# Mutating a nanobody against V-type ATP synthase subunit F

The starting design is a 126-residue nanobody that has no reliable modelled position on its target, subunit F of a V-type ATP synthase from Bacillota. All structures and binding outcomes described here are computed rather than measured.

Target: MHMKLITDNRELALGSRLSGIQTREVDEHTDLSEEWNMAVEDTDLGVLYLSKHVAEALQEEIDTFRAKHHRPIVVVLPEQKEN

Starting nanobody: QVQLVESGGGLVQAGDSLRLSCAASGRTFRSKDMGWFRQALGKEREFVAVIGPIFGKTYYTDSVKGRFTISRDNAKNTVYLQMNSLKPEDTAVYYCARAARGAIEASLSPRGMDYWGQGTQVTVSS

In silico complex, binder last:
Amino acid sequence: MHMKLITDNRELALGSRLSGIQTREVDEHTDLSEEWNMAVEDTDLGVLYLSKHVAEALQEEIDTFRAKHHRPIVVVLPEQKEN
Amino acid sequence: QVQLVESGGGLVQAGDSLRLSCAASGRTFRSKDMGWFRQALGKEREFVAVIGPIFGKTYYTDSVKGRFTISRDNAKNTVYLQMNSLKPEDTAVYYCARAARGAIEASLSPRGMDYWGQGTQVTVSS
Repeated sequence: MHMKLITDNRELALGSRLSGIQTREVDEHTDLSEEWNMAVEDTDLGVLYLSKHVAEALQEEIDTFRAKHHRPIVVVLPEQKEN
Repeated sequence: QVQLVESGGGLVQAGDSLRLSCAASGRTFRSKDMGWFRQALGKEREFVAVIGPIFGKTYYTDSVKGRFTISRDNAKNTVYLQMNSLKPEDTAVYYCARAARGAIEASLSPRGMDYWGQGTQVTVSS
């Protein structure tokens, strides 16, 4: 079982990669629905971390998924502190 | 199944403002690019504006930059097009559309859309 992060936050993505976490950095060129589908279909994935903005965009997918599945565990990260 | 319903069109004079609304029903509204396209009489449907699901990133065709603003209200499943400083050249049927894929390059073309509204007429007289 491994962990994955999907985030639009570049600093979080860099830090997660340095810690060895499989990380997908997303932007306007990314098909977010497809990234979600690929992640939840990965049978080796135990935990899927989402930054807050990504989770808000995927809220319908998350709600539908949680109603029918128990893995991966979907964890929404708290909002990153702004300077 | 997705339905898109435009409203807010009408007849106005050059220099006026108009706000179009697009109410979306169905699933996966928040995770998709949403856009406005327009078709003038005798012309092909053309890209006007698109808004993405993250950070509200927006893109506009050159002829409307600075005059039109696209926005979305995810709580209401609604997309807006605020059209300021309207010109006779803006006369067209305006269509709301949902992108089939999330990559912005596909969202700048009618071929990249999988659902369309019925359209709302905007007429700008001199």

Residues are numbered sequentially along each chain, not by an antibody scheme, and mutations always refer to the nanobody. Each variant is made from, and compared with, the running best, which is initially the starting design.

(1) T28K/F29H is predicted to weaken binding. These CDR1 mutations add a positive charge and replace a hydrophobic ring with a smaller, polar one. Neither parent nor variant has a dependable pose, so no contact can account for the difference.

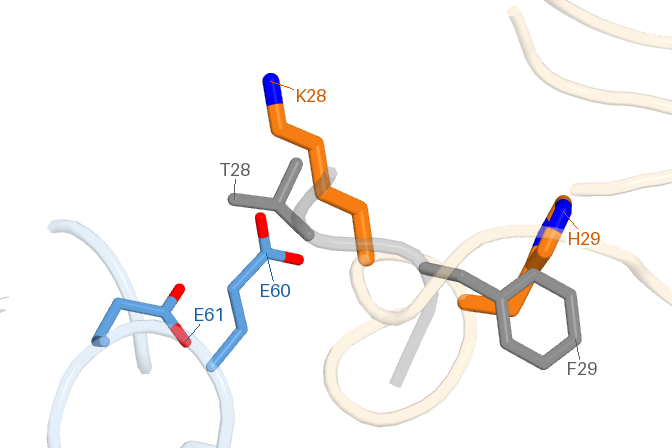
T28K/F29H near target E60 and E61, with old side chains in gray, new ones in orange and target residues in blue. Throughout, dashed lines are the polar contacts of just the one model drawn; the description keeps to bonds found in a majority of the models.

(2) Y59A/G102K is predicted to impair binding. It removes an aromatic ring from CDR2 and puts a long, charged side chain in place of a CDR3 glycine. The nanobody's placement remains uncertain, leaving the cause open.

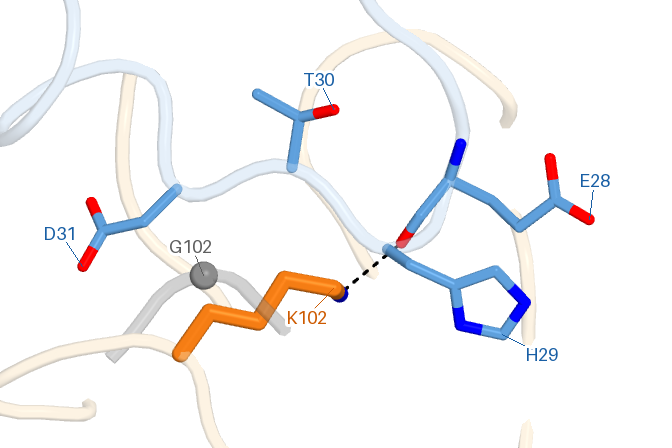
G102K with target E28, H29, T30 and D31.

(3) With R27P/Y59F, predicted binding is essentially unchanged. CDR1 exchanges an arginine for a rigid proline, and CDR2 loses a hydroxyl group. There is still no settled pose, and the starting design is retained.

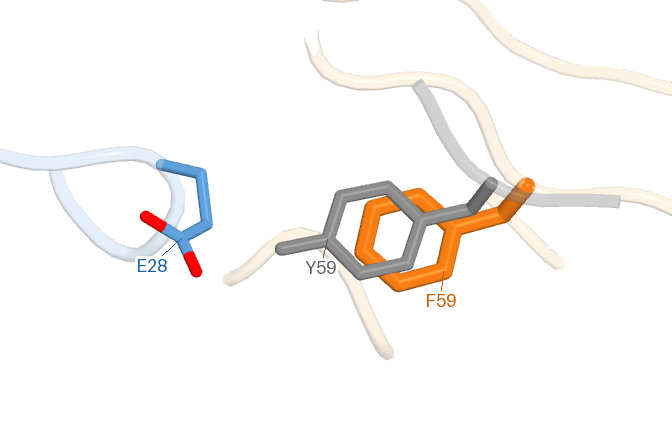
Y59F beside target E28.

(4) The CDR1 pair F29L/S31L is predicted to weaken binding. Leucines replace an aromatic ring and a small polar side chain, but the model again fails to place the nanobody convincingly and offers no structural explanation.

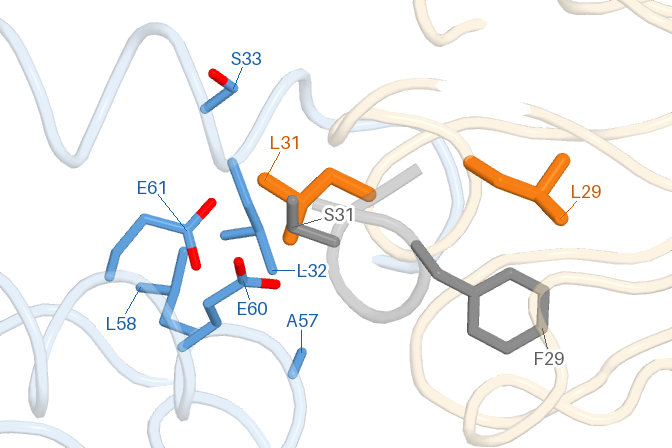
F29L/S31L with target L32, S33, A57, L58, E60 and E61.

(5) F29Y/F55R is predicted to strengthen binding greatly, and becomes the running best. A well-defined pose now appears. In CDR1, Y29 rests against target E60 and E61, while in CDR2, R55 forms a salt bridge with target D8 and lies against target H53. Arginine plausibly suits this acidic surface better than phenylalanine, since it offers a complementary charge as well as a flat group for packing. The mutations arrive together, however, so their shares of the gain are unknown.

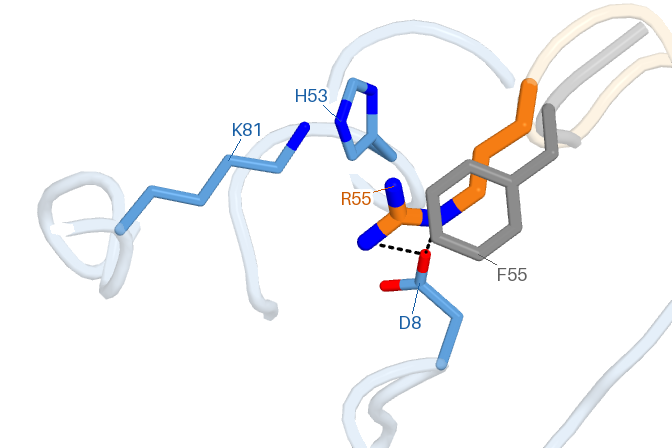
F55R with target D8, H53 and K81.

(6) Y29F/G102F is predicted to impair binding severely. In the running best, Y29 packs against target E60 and E61, and the backbone of G102 hydrogen-bonds to target D31. The variant has no reliable pose. A backbone that comes this close to the target may leave little room for a ring at position 102, although the loss of the Y29 hydroxyl is not tested separately.

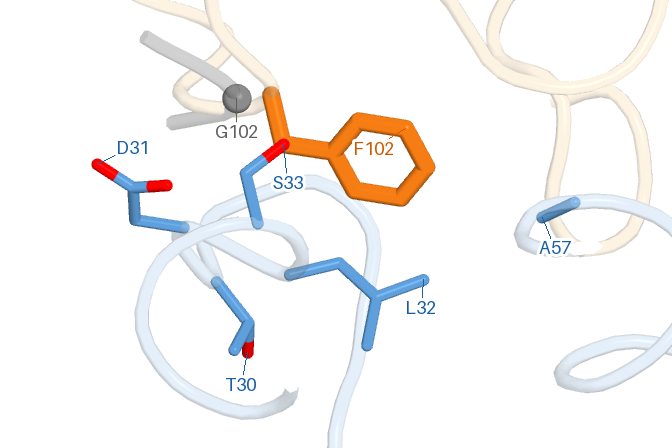
G102F with target T30, D31, L32, S33 and A57.

(7) For Y29D/R30I/S31P/Y59W, the prediction is much weaker binding, and the pose becomes uncertain. Previously, R30 hydrogen-bonded to the backbone of target E56, S31 to target A57 and E61, and Y59 to target E28. Isoleucine has no side-chain donor, proline has neither a hydroxyl nor a backbone NH, and aspartate brings negative charge to a position facing target E60 and E61. Any of these, or the bulk of tryptophan, could contribute.

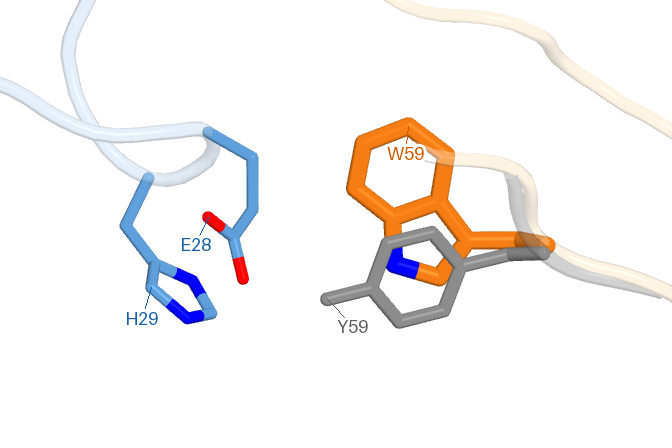
Y59W with target E28 and H29, the variant being superimposed on the earlier design's pose.

(8) With P53K/G102S, the modelled interface deteriorates. Nanobody P53 only grazed target A57, whereas K53 hydrogen-bonds to target E28 through its backbone, as I54 now does too. S102 keeps no steady contact in place of glycine's bond to target D31. The nanobody also loses hydrogen bonds from S31 to target E61, K32 to target S33 and Y59 to target E28, and its D33 comes close to the like-charged target E28. The rearrangement appears to cost more than the new bonds return.

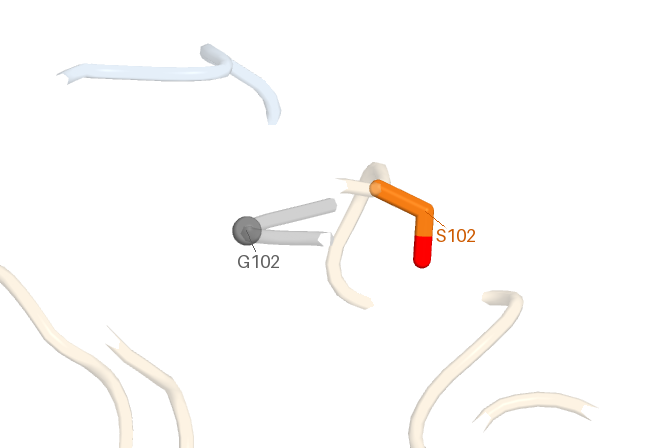
G102S, with the old binder superimposed on the new pose and no target residue near enough to be drawn.

(9) R30K/Y59F/I104V/E105V is predicted to weaken binding sharply. No dependable pose survives, although three of the mutations are conservative. Lysine shortens the reach that R30 had to the backbone of target E56, phenylalanine lacks the hydroxyl that bonded to target E28, and V104 offers less surface to pack on that same glutamate. V105 cannot reproduce the hydrogen bond from E105 to target H29. Several small losses may be adding up.

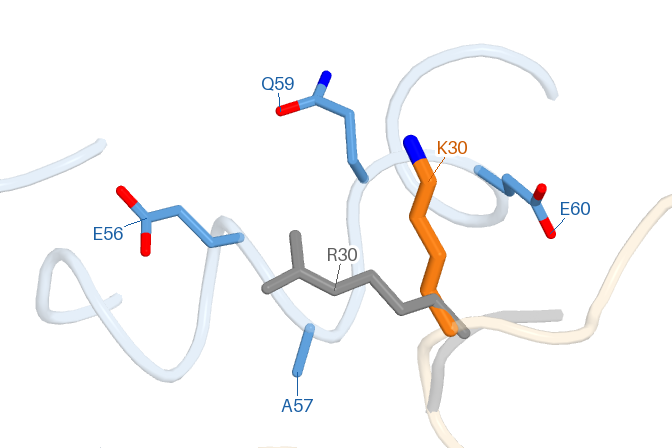
R30K with target E56, A57, Q59 and E60.

(10) I54R/A103N is predicted to impair binding markedly, and leaves the nanobody without a clear position. I54 in CDR2 had packed against target D8, V26 and L32, while A103 in CDR3 only brushed the target stretch from E28 to D31. A long, charged arginine is probably a poor fit for the partly hydrophobic spot that isoleucine occupies, even on an acidic target, but this pair does not isolate it.

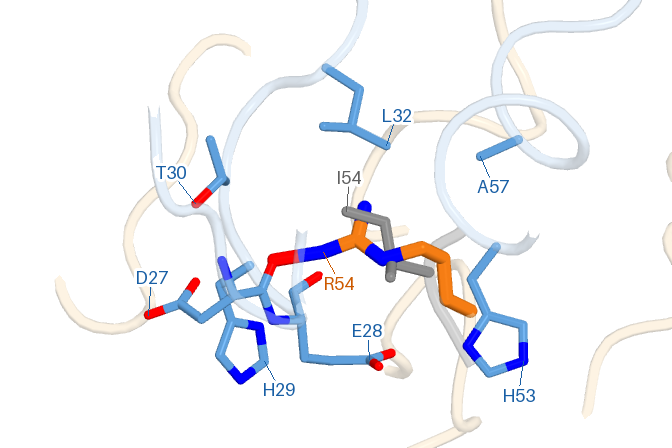
I54R with target D27, E28, H29, T30, L32, H53 and A57.

(11) A large drop in predicted binding follows Y59L/E105V. Y59 had both hydrogen-bonded to and packed against target E28, and E105 had done the same with target H29. Neither aliphatic replacement can hydrogen-bond through its side chain, and the pose is no longer reliable. This suggests that polar contact with this target loop matters, without showing which bond matters more.

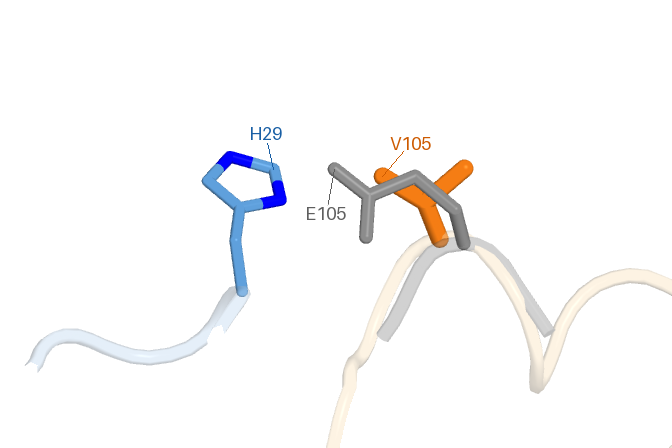
E105V beside target H29.

(12) R55G/K57W is predicted to weaken binding substantially, with no trustworthy pose remaining. Glycine removes the side chain that paired with target D8 and lay against target H53, while tryptophan replaces a lysine resting on target E28. CDR2 thus loses two positive charges that faced carboxylates, a likely reason for the decline.

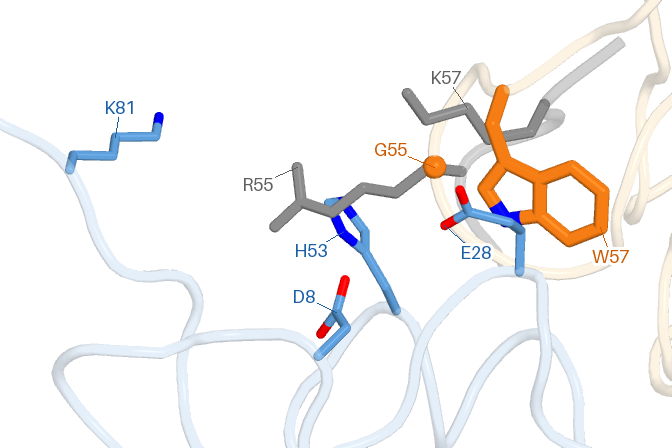
R55G/K57W with target D8, E28, H53 and K81.

(13) With R30G/R101F, binding is predicted to be heavily impaired. R30 had packed against target E56 and hydrogen-bonded to its backbone, and R101 in CDR3 had formed a salt bridge with target D31. Neither glycine nor phenylalanine can supply these polar side-chain contacts, which may explain why the model no longer settles on a pose.

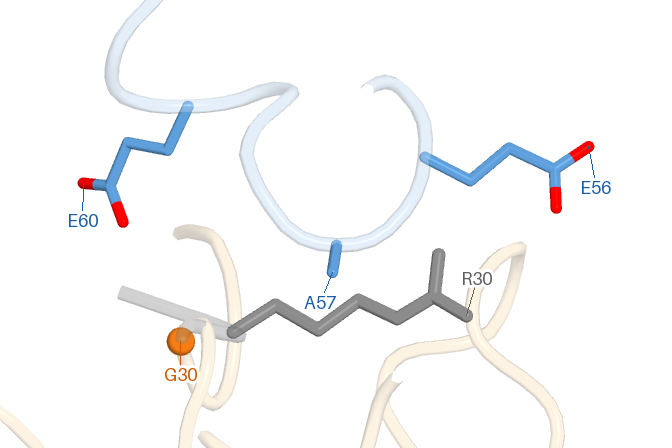
R30G with target E56, A57 and E60.

(14) With T28G/A103N, the modelled interface improves, and this variant becomes the running best. The hydrogen bond from T28 to target E60 gives way to one from the backbone of G28. N103 packs against target H29, which alanine only skimmed, although E105 gives up its own packing there. Elsewhere, R27 gains hydrogen bonds to target T64 and the backbone of target E60, and R55 gains one to target H53. Glycine may let CDR1 settle more closely on the target helix, but the gain belongs to the pair.

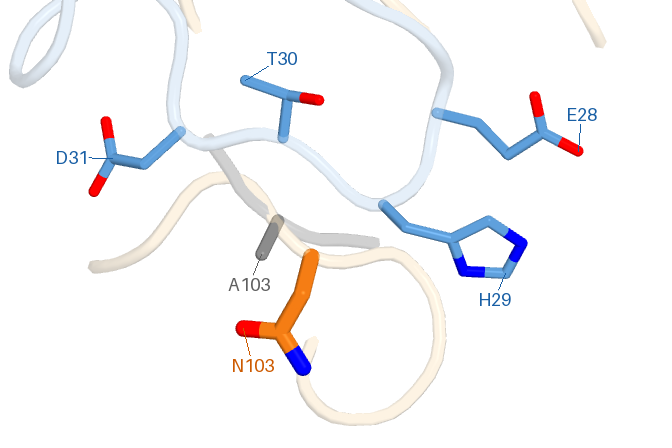
A103N with target E28, H29, T30 and D31.

(15) Y29F/M34L/R101K/A106R is predicted to strengthen binding, and is carried forward as the running best. The mutated residues' own contacts do not explain this. Position 29 touches target E60 only lightly with either ring, and positions 34 and 106 make no steady contact before or after. R101, by now salt-bridged to target E34, becomes a lysine that merely grazes target D31. The benefit may be indirect: backbone-to-backbone hydrogen bonds form from S31 to target A57 and from G102 to target D31, though Y59 loses its bond to target E28 and N103 its packing on target H29. The tyrosine hydroxyl at position 29 is evidently dispensable in this setting.

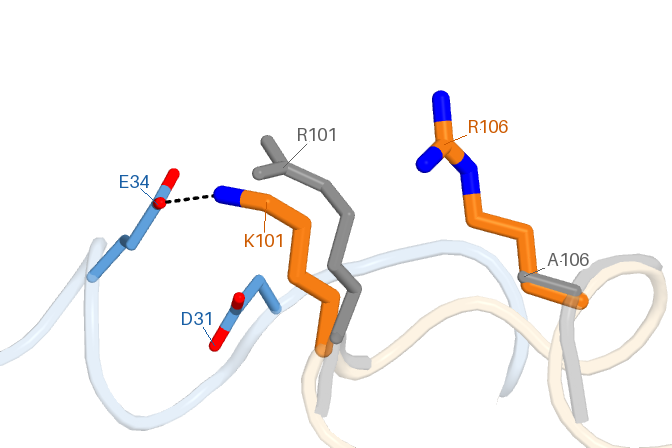
R101K and A106R with target D31 and E34.

(16) G26R/R30N/S31E/N103D is predicted to impair binding severely, and the pose loses its definition. G26 had no steady contact, and N103 was only marginally involved. By contrast, R30 bonded to the backbone of target E56 and packed on target A57 and Q59, while S31 hydrogen-bonded to target S33, A57 and E61. Asparagine may be too short to stand in for R30, and the two new carboxylates are likely to be repelled by target E61 and E28.

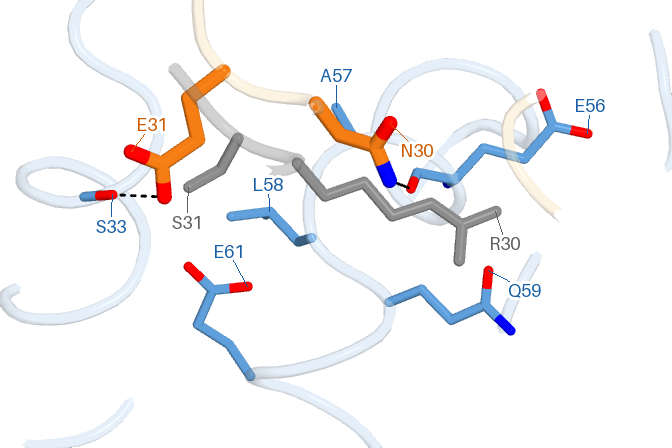
R30N/S31E with target S33, E56, A57, L58, Q59 and E61.

(17) The modelled interface deteriorates greatly with G28T/K101G/L108R/R111S. Little changes at the mutated sites: T28 keeps the backbone bond to target E60, position 101 still just touches target D31, and positions 108 and 111 have no steady contacts. The losses lie elsewhere, in the salt bridge from K57 to target E28 and the backbone bond from G102 to target D31. A change in CDR3 conformation is possible, but the contacts do not identify the mutation responsible.

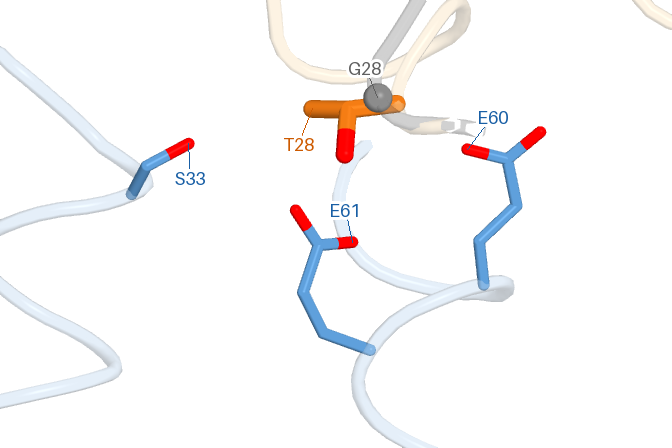
G28T with target S33, E60 and E61.

(18) R27S/G102P is predicted to weaken binding considerably. Position 27 is only lightly engaged before and after. P102 packs against target T30 and D31, but proline has no backbone NH, and glycine's bond to target D31 is gone. So are the links from K57 and I104 to target E28 and from R30 to target E56. The backbones of I54 and R55 now bond to target E28, but nanobody D33 also approaches that like charge. The resemblance to variant 8 suggests that replacing G102 disturbs the wider interface.

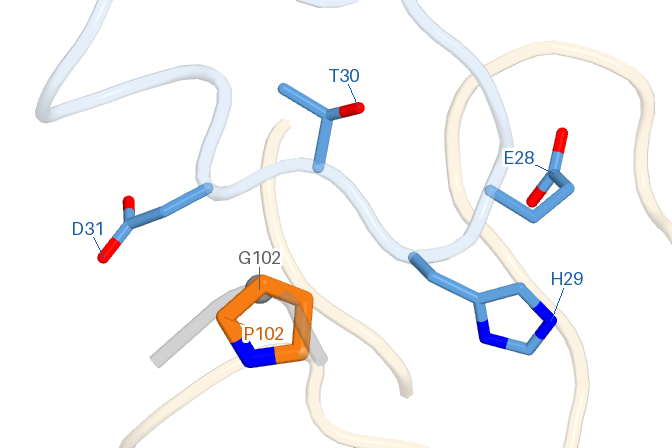
G102P with target E28, H29, T30 and D31.

(19) R27N/G102E is predicted to impair binding greatly, leaving no reliable pose. R27 made only glancing contact with target E60 and T64, whereas G102 was bonded backbone to backbone with target D31. Glutamate adds bulk at this close approach and negative charge beside an aspartate, making it the likelier cause, though it is not tested alone.

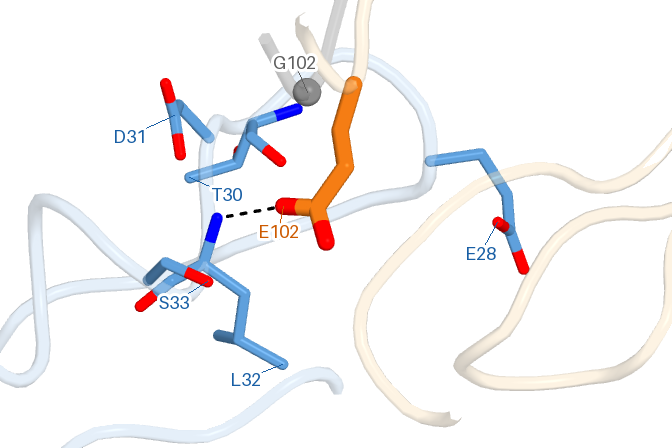
G102E with target E28, T30, D31, L32 and S33.

The best design overall is variant 15, which has a well-defined modelled interface and is predicted to bind far more strongly than the starting design. It carries T28G/M34L/F55R/R101K/A103N/A106R, with position 29 back at its original phenylalanine.

Final nanobody: QVQLVESGGGLVQAGDSLRLSCAASGRGFRSKDLGWFRQALGKEREFVAVIGPIRGKTYYTDSVKGRFTISRDNAKNTVYLQMNSLKPEDTAVYYCARAAKGNIERSLSPRGMDYWGQGTQVTVSS

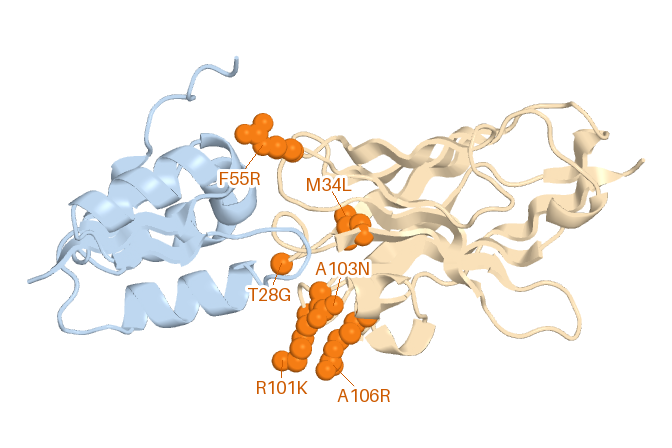
The final complex, with the target in pale blue, the nanobody in pale orange and the side chains that differ from the start as orange spheres.

On this acidic site, the predictions favor well-placed positive charges and close backbone hydrogen bonding, though no variant tests a single mutation alone. In CDR2, they favor arginine at 55, which forms salt bridges with target D8 and E82 and hydrogen-bonds to target H53. Beside it, a hydrophobic isoleucine at 54 packs on target D8 and L32, while lysine at 57 and tyrosine at 59 hold target E28 by charge and packing respectively.

In CDR1, the favored residues are glycine at 28, whose backbone bonds to target E60, a long arginine at 30 to reach the backbone of target E56, and a small serine at 31 to bond with target S33, A57 and E61. In CDR3, the backbones of G102 and I104 pair with those of target D31 and E28, and the isoleucine also packs on target E28 and H29.

The predictions argue against giving position 102 a side chain, since every variant that does so fares worse. They also disfavor new acidic residues facing the target's carboxylates, removal of the positive charges at 30, 55 and 57, and a long, charged residue in place of I54.